Changing a minibinder against a low-complexity Tectomicrobia protein

The target, a low-complexity protein (possibly a single domain of it) from unclassified Candidatus Tectomicrobia: MPMSREEIAQLAEAASGERKPLSLPGADLREADLSGLDLSGADLGGAVLAGASLRGADLSGANLGQADLQGADLEEAVLDDAVLAEADVAGANLRGASLVGADLEGVNLGEAILDGARFL

The starting binder, 89 residues long: SKLEKVSKIIEEAIKEFDDVADLAQYTIDLLKEEYSPEEFSEDTKSTIEDLEEAIKNGDDKVDILNILIKLLANMNFSAKLLKAVADLA

Here is the predicted structure of the unmutated complex.
């Protein structure tokens, strides 16, 4: 069964209390509601986030390398210093997102919505 | 390909321009020369207008570079080129 927003938020809070990053590499989070969550430093490498809502989420320093973000909603998300190398962002909404210092190697941003996105 | 040709021209222009606004205007002119208007998406057209406005208004270096990076991303230029432009900040 896909993880609920409450389960993910509880795991993120528990990881914070132990002073270590949330680790969900390869997790199936399709269409999950992760909006507004503090996911800073999380390991989501290879995660399936297609269609997920990450609106306003804090993903600063997160590992999203090779993640599937197709059609994900990242409006106003903070991705500063995130690793997005080889991630698939086709159809993703990055409106107003912050990508300052993000590793975008191998990412095709041309199929994403970038209105108001910041890279500096 | 046209994308590769234009990418190389922009890479060389980065080395030749001291002024980010001049680089940005050169890039707009190059794109309009190499591409027909039908090849620009609506987002690309809007971004060109925003960049022209920022240049005209004398916006600061970082603001101009962010719009220029968005323009190049809209047109599917590589992350390597986008990084090279960002490094001018």
């Amino acid at each position: 069964m896909p993880m609920s927003r409450e389960e993910i938020a509880q795991l993120a809070e528990a990881a914070s209390g132990e002073r270590k990053p949330l680790s969900l590499p390869g997790a199936d989070l399709r269409e999950a509601d992760l909006s507004g969550l503090d996911l800073s430093g999380a390991d989501l490498g290879g995660a399936v986030l297609a269609g997920a809502s990450l609106r306003g989420a804090d993903l600063s320093g997160a590992n999203l390398g090779q993640a599937d973000l197709q059609g994900a909603d990242l409006e106003e998300a903070v991705l500063d210093d995130a690793v997005l190398a080889e991630a698939d962002v086709a159809g993703a909404n990055l409106r107003g997102a912050s990508l300052v210092g993000a590793d975008l190697e191998g990412v095709n941003l041309g199929e994403a919505i970038l209105d108001g996105a910041r890279f500096l | 390909s046209k994308l590769e040709k234009v990418s190389k021209i922009i890479e060389e222009a980065i080395k030749e321009f001291d002024d980010v606004a001049d680089l940005a205007q050169y890039t707009i002119d190059l794109l309009k020369e190499e591409y027909s208007p039908e090849e620009f998406s609506e987002d690309t057209k809007s971004t060109i207008e925003d960049l022209e406005e920022a240049i005209k208004n004398g916006d600061d270096k970082v603001d101009i570079l962010n719009i220029l990076i968005k323009l190049l991303a809209n047109m599917n230029f590589s992350a390597k080129l986008l990084k090279a432009v960002a490094d001018l900040a």

The site lay in the target's C-terminal stretch, from Leu104 to Leu120, which was mostly loop apart from helical Leu109 and Gly110. All structures and effects on binding here were computed by a structure prediction model, not measured. Each mutant was built on and compared with the incumbent, the best design so far. Changed residues are always the binder's.

1. L65V, in helix 4, was inferior to the starting design by the score. Neither could be placed reliably on the target, so no contacts explained the cost of the shorter side chain.

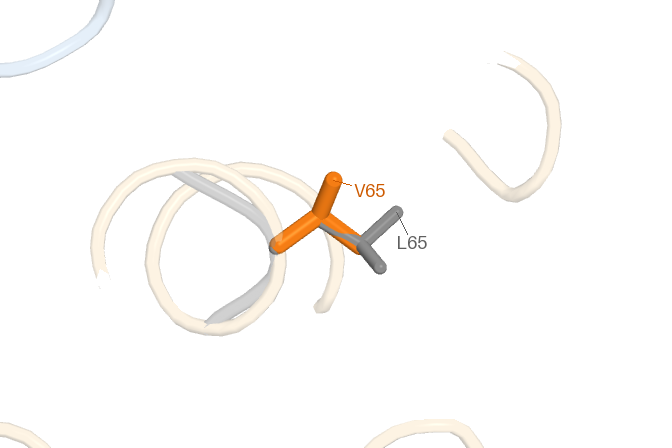
L65V, with the old binder laid onto the new pose and no target residue near enough to draw; close-ups show old side chains gray, new ones orange and target residues blue. Here and below, any dashes link polar atoms that lie close in one sampled model; only those that persist from model to model count as bonds in the text.

2. T27I with K70I was predicted to bind far more tightly and became the incumbent. A well-defined complex appeared, with Ile70 of helix 4 against the target's Phe119, while Ile27 of helix 2 made no lasting target contact. Replacing a charged lysine with a hydrocarbon plausibly suited the aromatic ring, although neither change was tested alone.

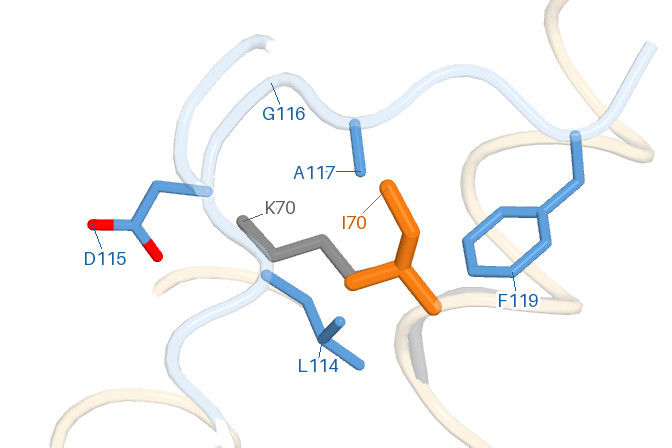
K70I beside target Leu114, Asp115, Gly116, Ala117 and Phe119.

3. L65F, N66T, N74D and A89L together were predicted to destabilize the complex greatly, leaving no dependable binding mode. In the incumbent, Leu65 and the terminal Ala89 packed against target Leu120, and Asn74 grazed target Gly110 and Leu114. Asn66 hydrogen-bonded to the backbone of target Ala117, Phe119 and Leu120 and leaned on Arg118. Threonine may have been unable to reproduce those bonds, but any of the changes could have contributed.

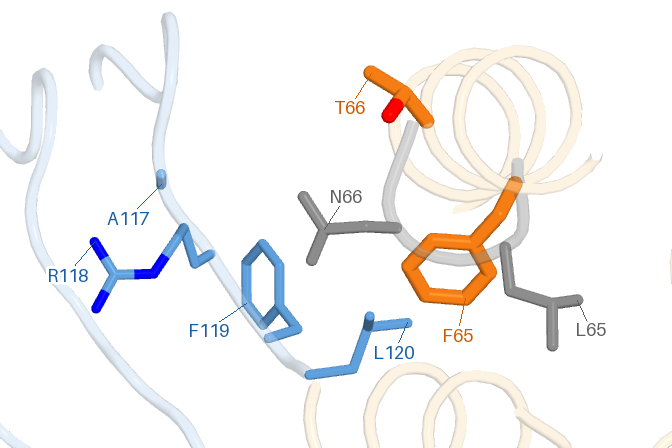
N66T and L65F with target Ala117, Arg118, Phe119 and Leu120.

4. D43H, N66L, I69E and A86L made a mutant far inferior by the score, again with uncertain placement. Histidine removed a negative charge in helix 3 near target Asp115, and leucine enlarged a helix 5 residue that had only brushed Leu120. The likelier costs were losing the Asn66 amide and putting a carboxylate where Ile69 had packed against target Phe119 and Leu120.

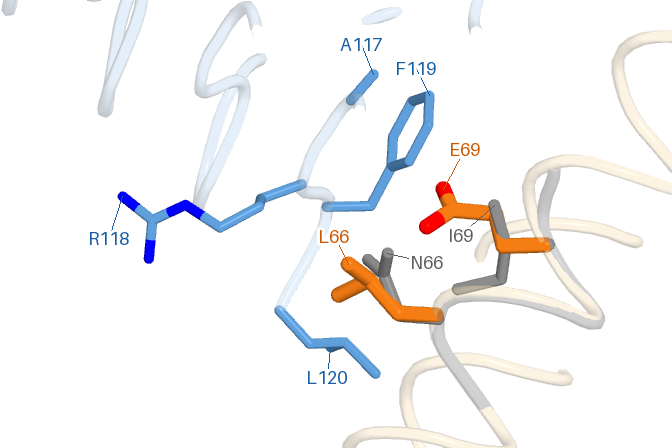
N66L and I69E, laid onto the incumbent's pose, with target Ala117 through Leu120.

5. The mutant carrying L65A, N66Q, N74G and N76D was predicted to bind much more weakly. Gln66 preserved the backbone hydrogen bonds, and the loop residue Asp76 kept the bond Asn76 had made to the target's Gly110 backbone. However, Ala65 scarcely reached target Leu120, and Ala89 lost its packing there. Thinner hydrophobic cover may have mattered, as may the flexible Gly74 within helix 4.

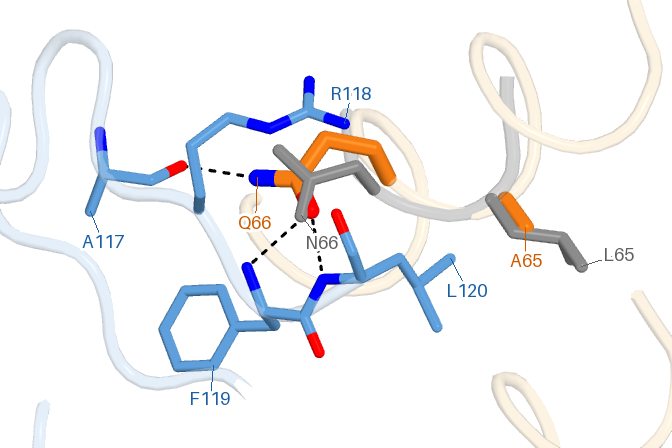
N66Q and L65A with target Ala117 through Leu120.

6. N66L alone was predicted to destabilize the complex severely, and the model could no longer settle on a pose. Leucine is close to asparagine in size, but its side chain can neither donate nor accept hydrogen bonds. The target's backbone at Ala117, Phe119 and Leu120 therefore seemed to need a polar partner. This change could by itself have accounted for mutant 4.

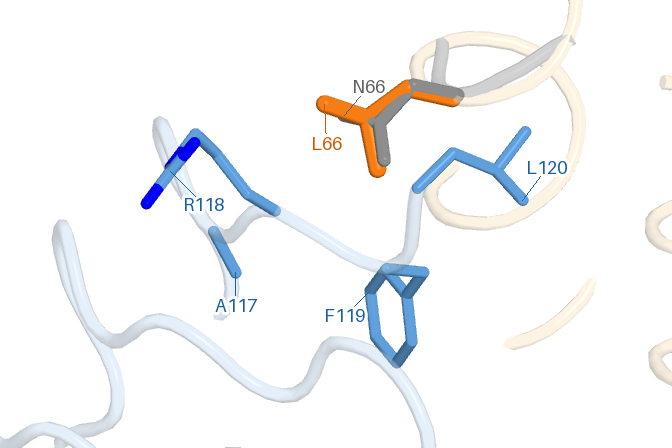
N66L, laid onto the incumbent's pose, with target Ala117 through Leu120.

7. L65M with A86S was about level with the incumbent by the score and was not kept. Methionine, flexible and hydrophobic, took over leucine's packing against target Leu120, while Ser86 stayed at its fringe. Ile69 and Ala89 lost their packing against Leu120 without evident penalty, so not every modelled contact was essential.

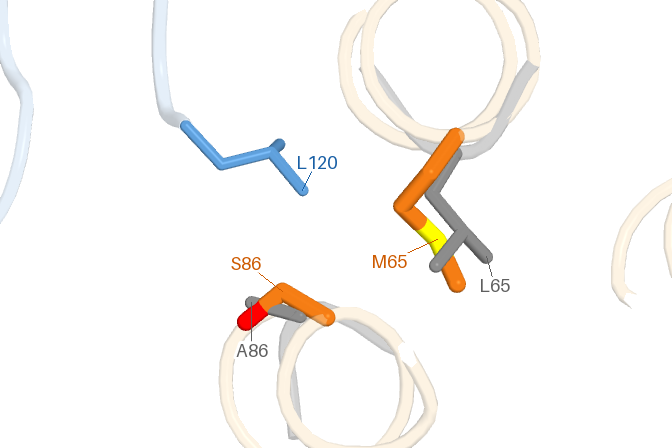
L65M and A86S around target Leu120.

8. A86E left predicted binding essentially unchanged and was set aside. Glutamate reached far enough to pack against target Leu120, which alanine had only brushed. Any gain from that contact may have been offset by bringing a charge near a hydrophobic side chain.

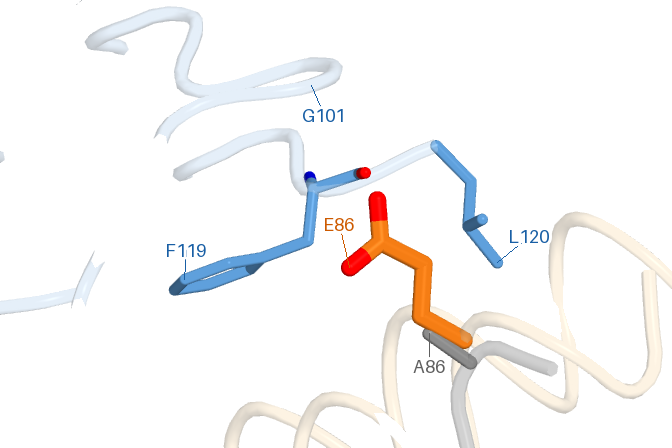
A86E with target Gly101, Phe119 and Leu120.

9. A86I was predicted to stabilize the complex and became the incumbent. Isoleucine also reached target Leu120, but with a wholly nonpolar side chain. Set beside mutant 8, this suggested that the chemistry of the contact mattered as well as its reach. The gain came despite the loss of Asn76's hydrogen bond to target Gly110.

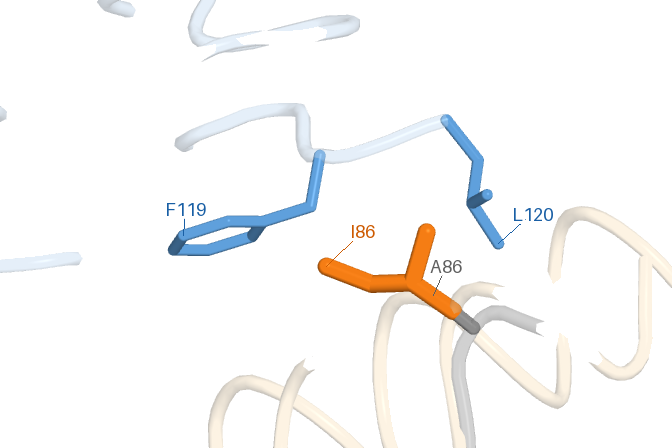
A86I with target Phe119 and Leu120.

10. Combining L65K, I69L, A73T and I86E gave much weaker predicted binding and no reliable pose. All four positions had made nonpolar contacts: Leu65 and Ile86 with target Leu120, Ile69 with Phe119 and Leu120, and Ala73 with Leu109. Glu86 had been tolerated in mutant 8, so it seemed an unlikely sole cause. The combination probably left this surface too polar.

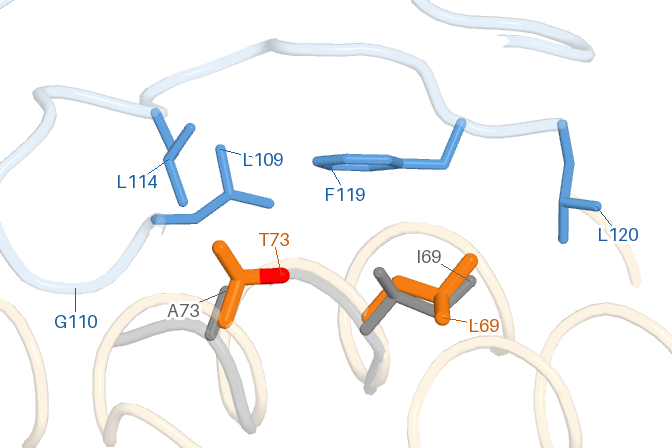
A73T and I69L, laid onto the incumbent's pose, with target Leu109, Gly110, Leu114, Phe119 and Leu120.

11. D43N, L65F, N66E and I69L proved far inferior by the score, with the binder's position unresolved. Asn43 removed the like charge near target Asp115, while Phe65 and Leu69 reshaped the side chains that had met Leu120. A charged glutamate cannot donate hydrogen bonds as an amide does, making Glu66 a reasonable suspect.

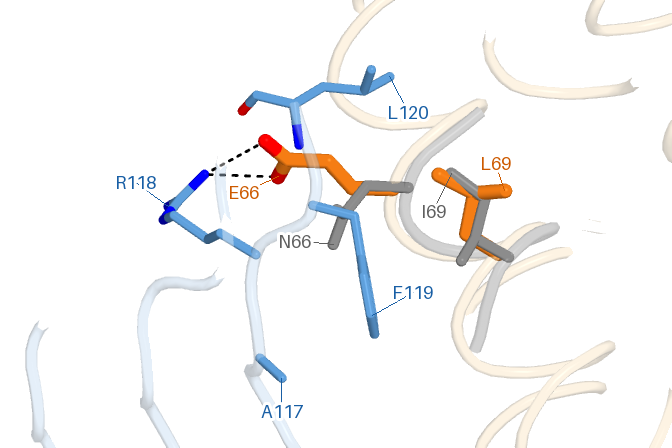
N66E and I69L with target Ala117 through Leu120.

12. D43S, V62A, N74G and I86K were together predicted to destabilize the complex markedly. Val62 of helix 4 had packed against target Leu120, which alanine hardly reached, and Lys86 kept its contact there but brought a charge. Gly74 remained marginal to the interface. Removing the like charge near target Asp115 and regaining Asn76's bond to Gly110 did not compensate.

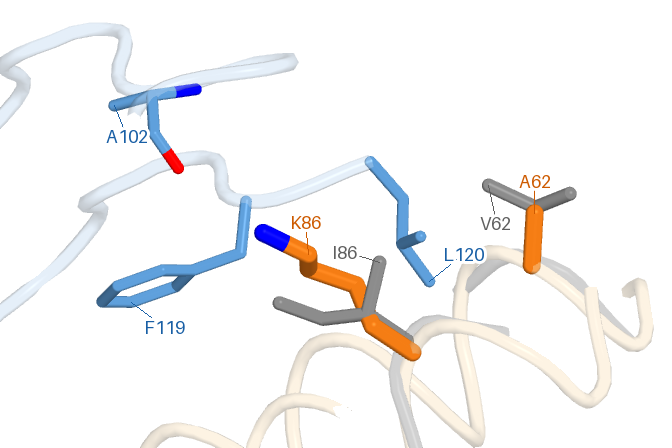
I86K and V62A with target Ala102, Phe119 and Leu120.

13. V20T made no appreciable difference by the score and was not retained. This helix 2 position had no persistent target contact as either valine or the similarly shaped, more polar threonine.

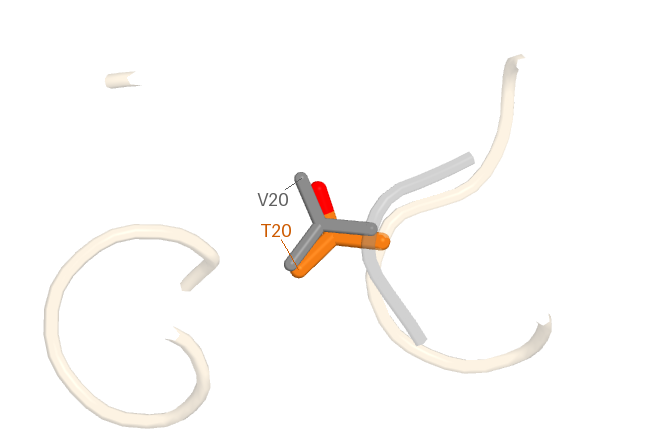
V20T, with no target residue near enough to draw.

14. With E4D, predicted binding stayed about the same, and the incumbent stood. The change shortened an acidic side chain in helix 1, which engaged the target in neither form.

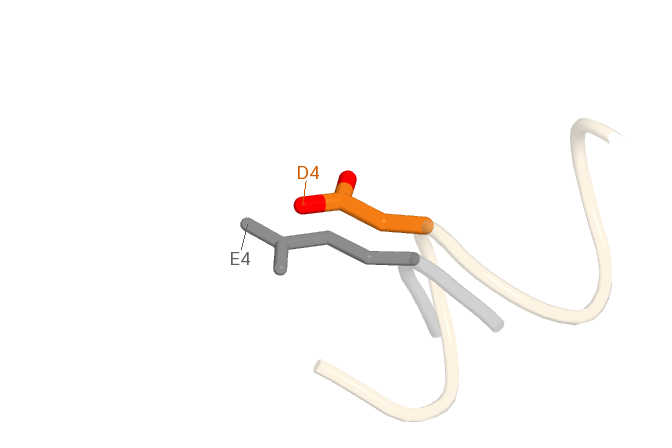
E4D, with no target residue within drawing range.

15. K5E, E16T, T44V and N74R were superior by the score, and all four passed into the new incumbent. Where Asn74 had only grazed target Gly110 and Leu114, the long, positive Arg74 formed a salt bridge with Asp115. Binder Asp43 no longer lay close to that aspartate, and Ala73 eased away from target Leu109. The other changes, in helices 1 and 3, made no regular target contact. Better charge pairing was thus the natural inference, though N74R was never isolated.

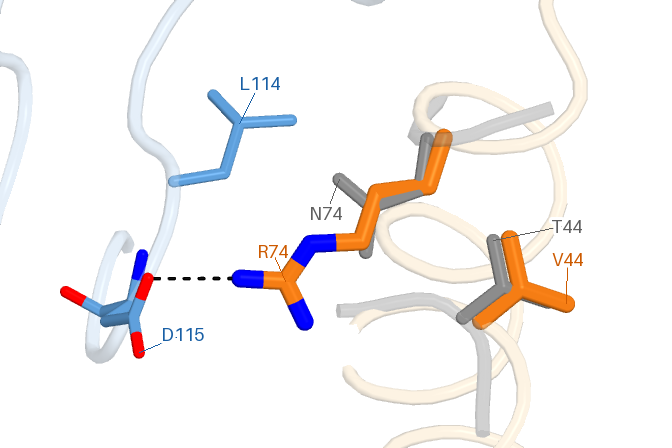
N74R and T44V with target Leu114 and Asp115.

16. V62A, N66Q, I69V and R74L were predicted to bind far more weakly. Gln66 again held the backbone bonds, but the smaller Ala62 and Val69 no longer packed against target Leu120, and neither did Ala89. Leu74 traded the salt bridge with Asp115 for packing against Leu114, and Asp43 returned near Asp115. A salt bridge from binder Asp63 to target Arg118 also disappeared, so both packing and charge pairing had eroded.

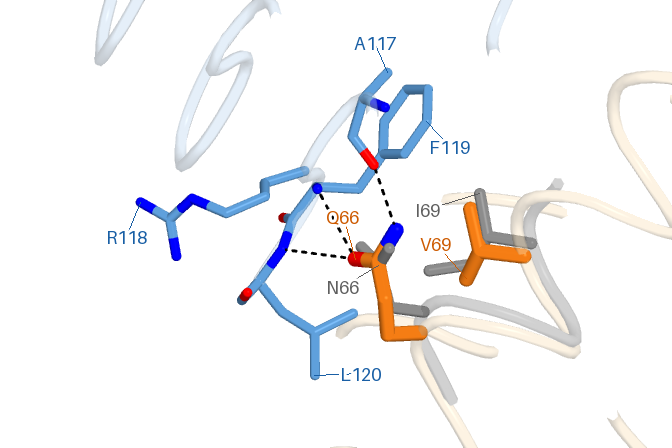
N66Q and I69V with target Ala117 through Leu120.

17. The set V62G, L65Q, A79R and A89M was greatly inferior by the score and yielded no trustworthy pose. Val62, Leu65 and Ala89 had all packed against target Leu120, so altering them together probably dismantled its nonpolar surroundings. Arg79 also added bulk and charge in helix 5, where alanine had skimmed target Leu104 through Val107.

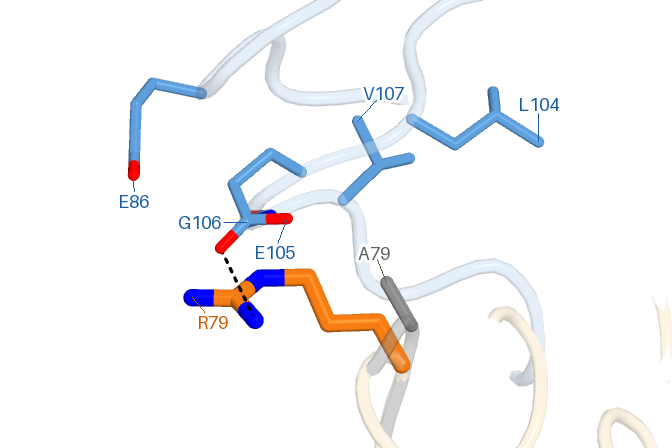
A79R with target Glu86, Leu104, Glu105, Gly106 and Val107.

18. A73I with A89S was predicted to destabilize the complex substantially. Ile73 turned glancing contacts into packing against target Leu109, Leu114 and Phe119, and Ser89 still met Leu120. The contacts did not explain the result. Crowding at position 73 or polarity at position 89 remained possibilities.

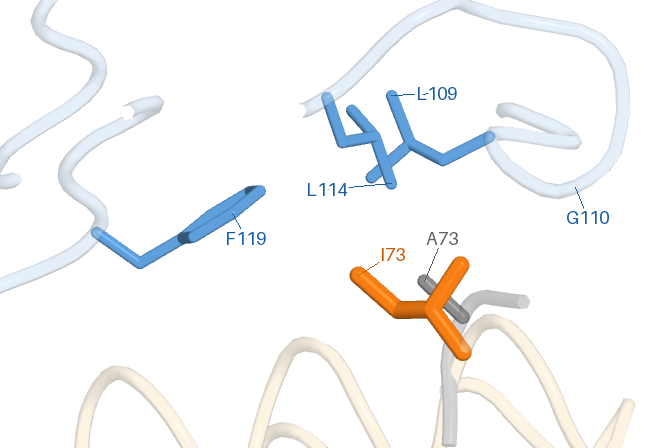
A73I with target Leu109, Gly110, Leu114 and Phe119.

19. D63N, L65R, R74Y and A79R produced much weaker predicted binding. Tyr74 hydrogen-bonded to target Asp115 and the Leu114 backbone, and Arg79 bonded to the Leu104 backbone. However, the salt bridges to Asp115 and Arg118 were gone, and Asp43 again approached Asp115. Arg65 brought a charge to target Leu120, which lost its backbone bond to Asn66 and its packing with Ala89. The new contacts apparently could not repay these losses.

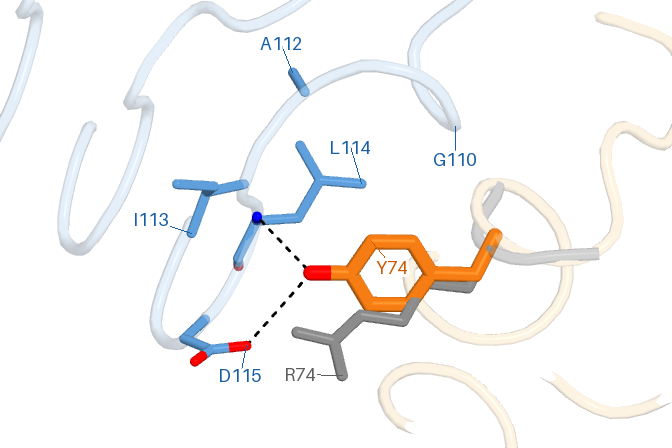
R74Y with target Gly110, Ala112, Ile113, Leu114 and Asp115.

The best design was mutant 15, far superior to the start by the score and with a confidently modelled interface. It carried K5E, E16T, T27I, T44V, K70I, N74R and A86I.

Its sequence: SKLEEVSKIIEEAIKTFDDVADLAQYIIDLLKEEYSPEEFSEDVKSTIEDLEEAIKNGDDKVDILNILIILLARMNFSAKLLKAVIDLA

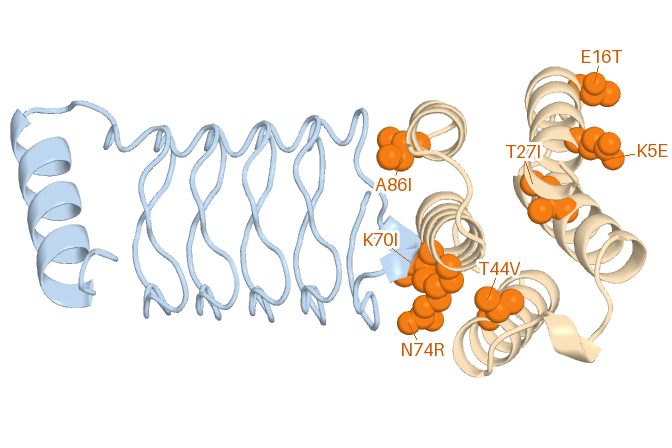
The final complex, with the target pale blue, the binder pale orange and side chains that differ from the start as orange spheres.

For this target, the predictions favored a binder that enclosed the last two residues in nonpolar side chains. Binder Val62, Leu65 and Ala89 met Leu120, Ile70 met Phe119, and Ile69 and Ile86 met both. Isoleucine was preferred to alanine or glutamate at position 86, and methionine appeared tolerable at 65.

They also favored asparagine at position 66, hydrogen-bonded to the target backbone at Ala117, Phe119 and Leu120. Glutamine kept those bonds, but appeared only in mutants that scored much worse. On the flanks, the preferred design paired opposite charges: binder Asp63 with target Arg118, and binder Arg74 with target Asp115.

The clearest thing to avoid was a hydrophobic replacement for Asn66, as leucine showed. Combined changes also argued, less directly, against shrinking positions 62, 65 and 69, putting charges at 65 or 69, enlarging Ala73 or giving up the salt bridges. Extra contacts alone did not ensure tighter predicted binding.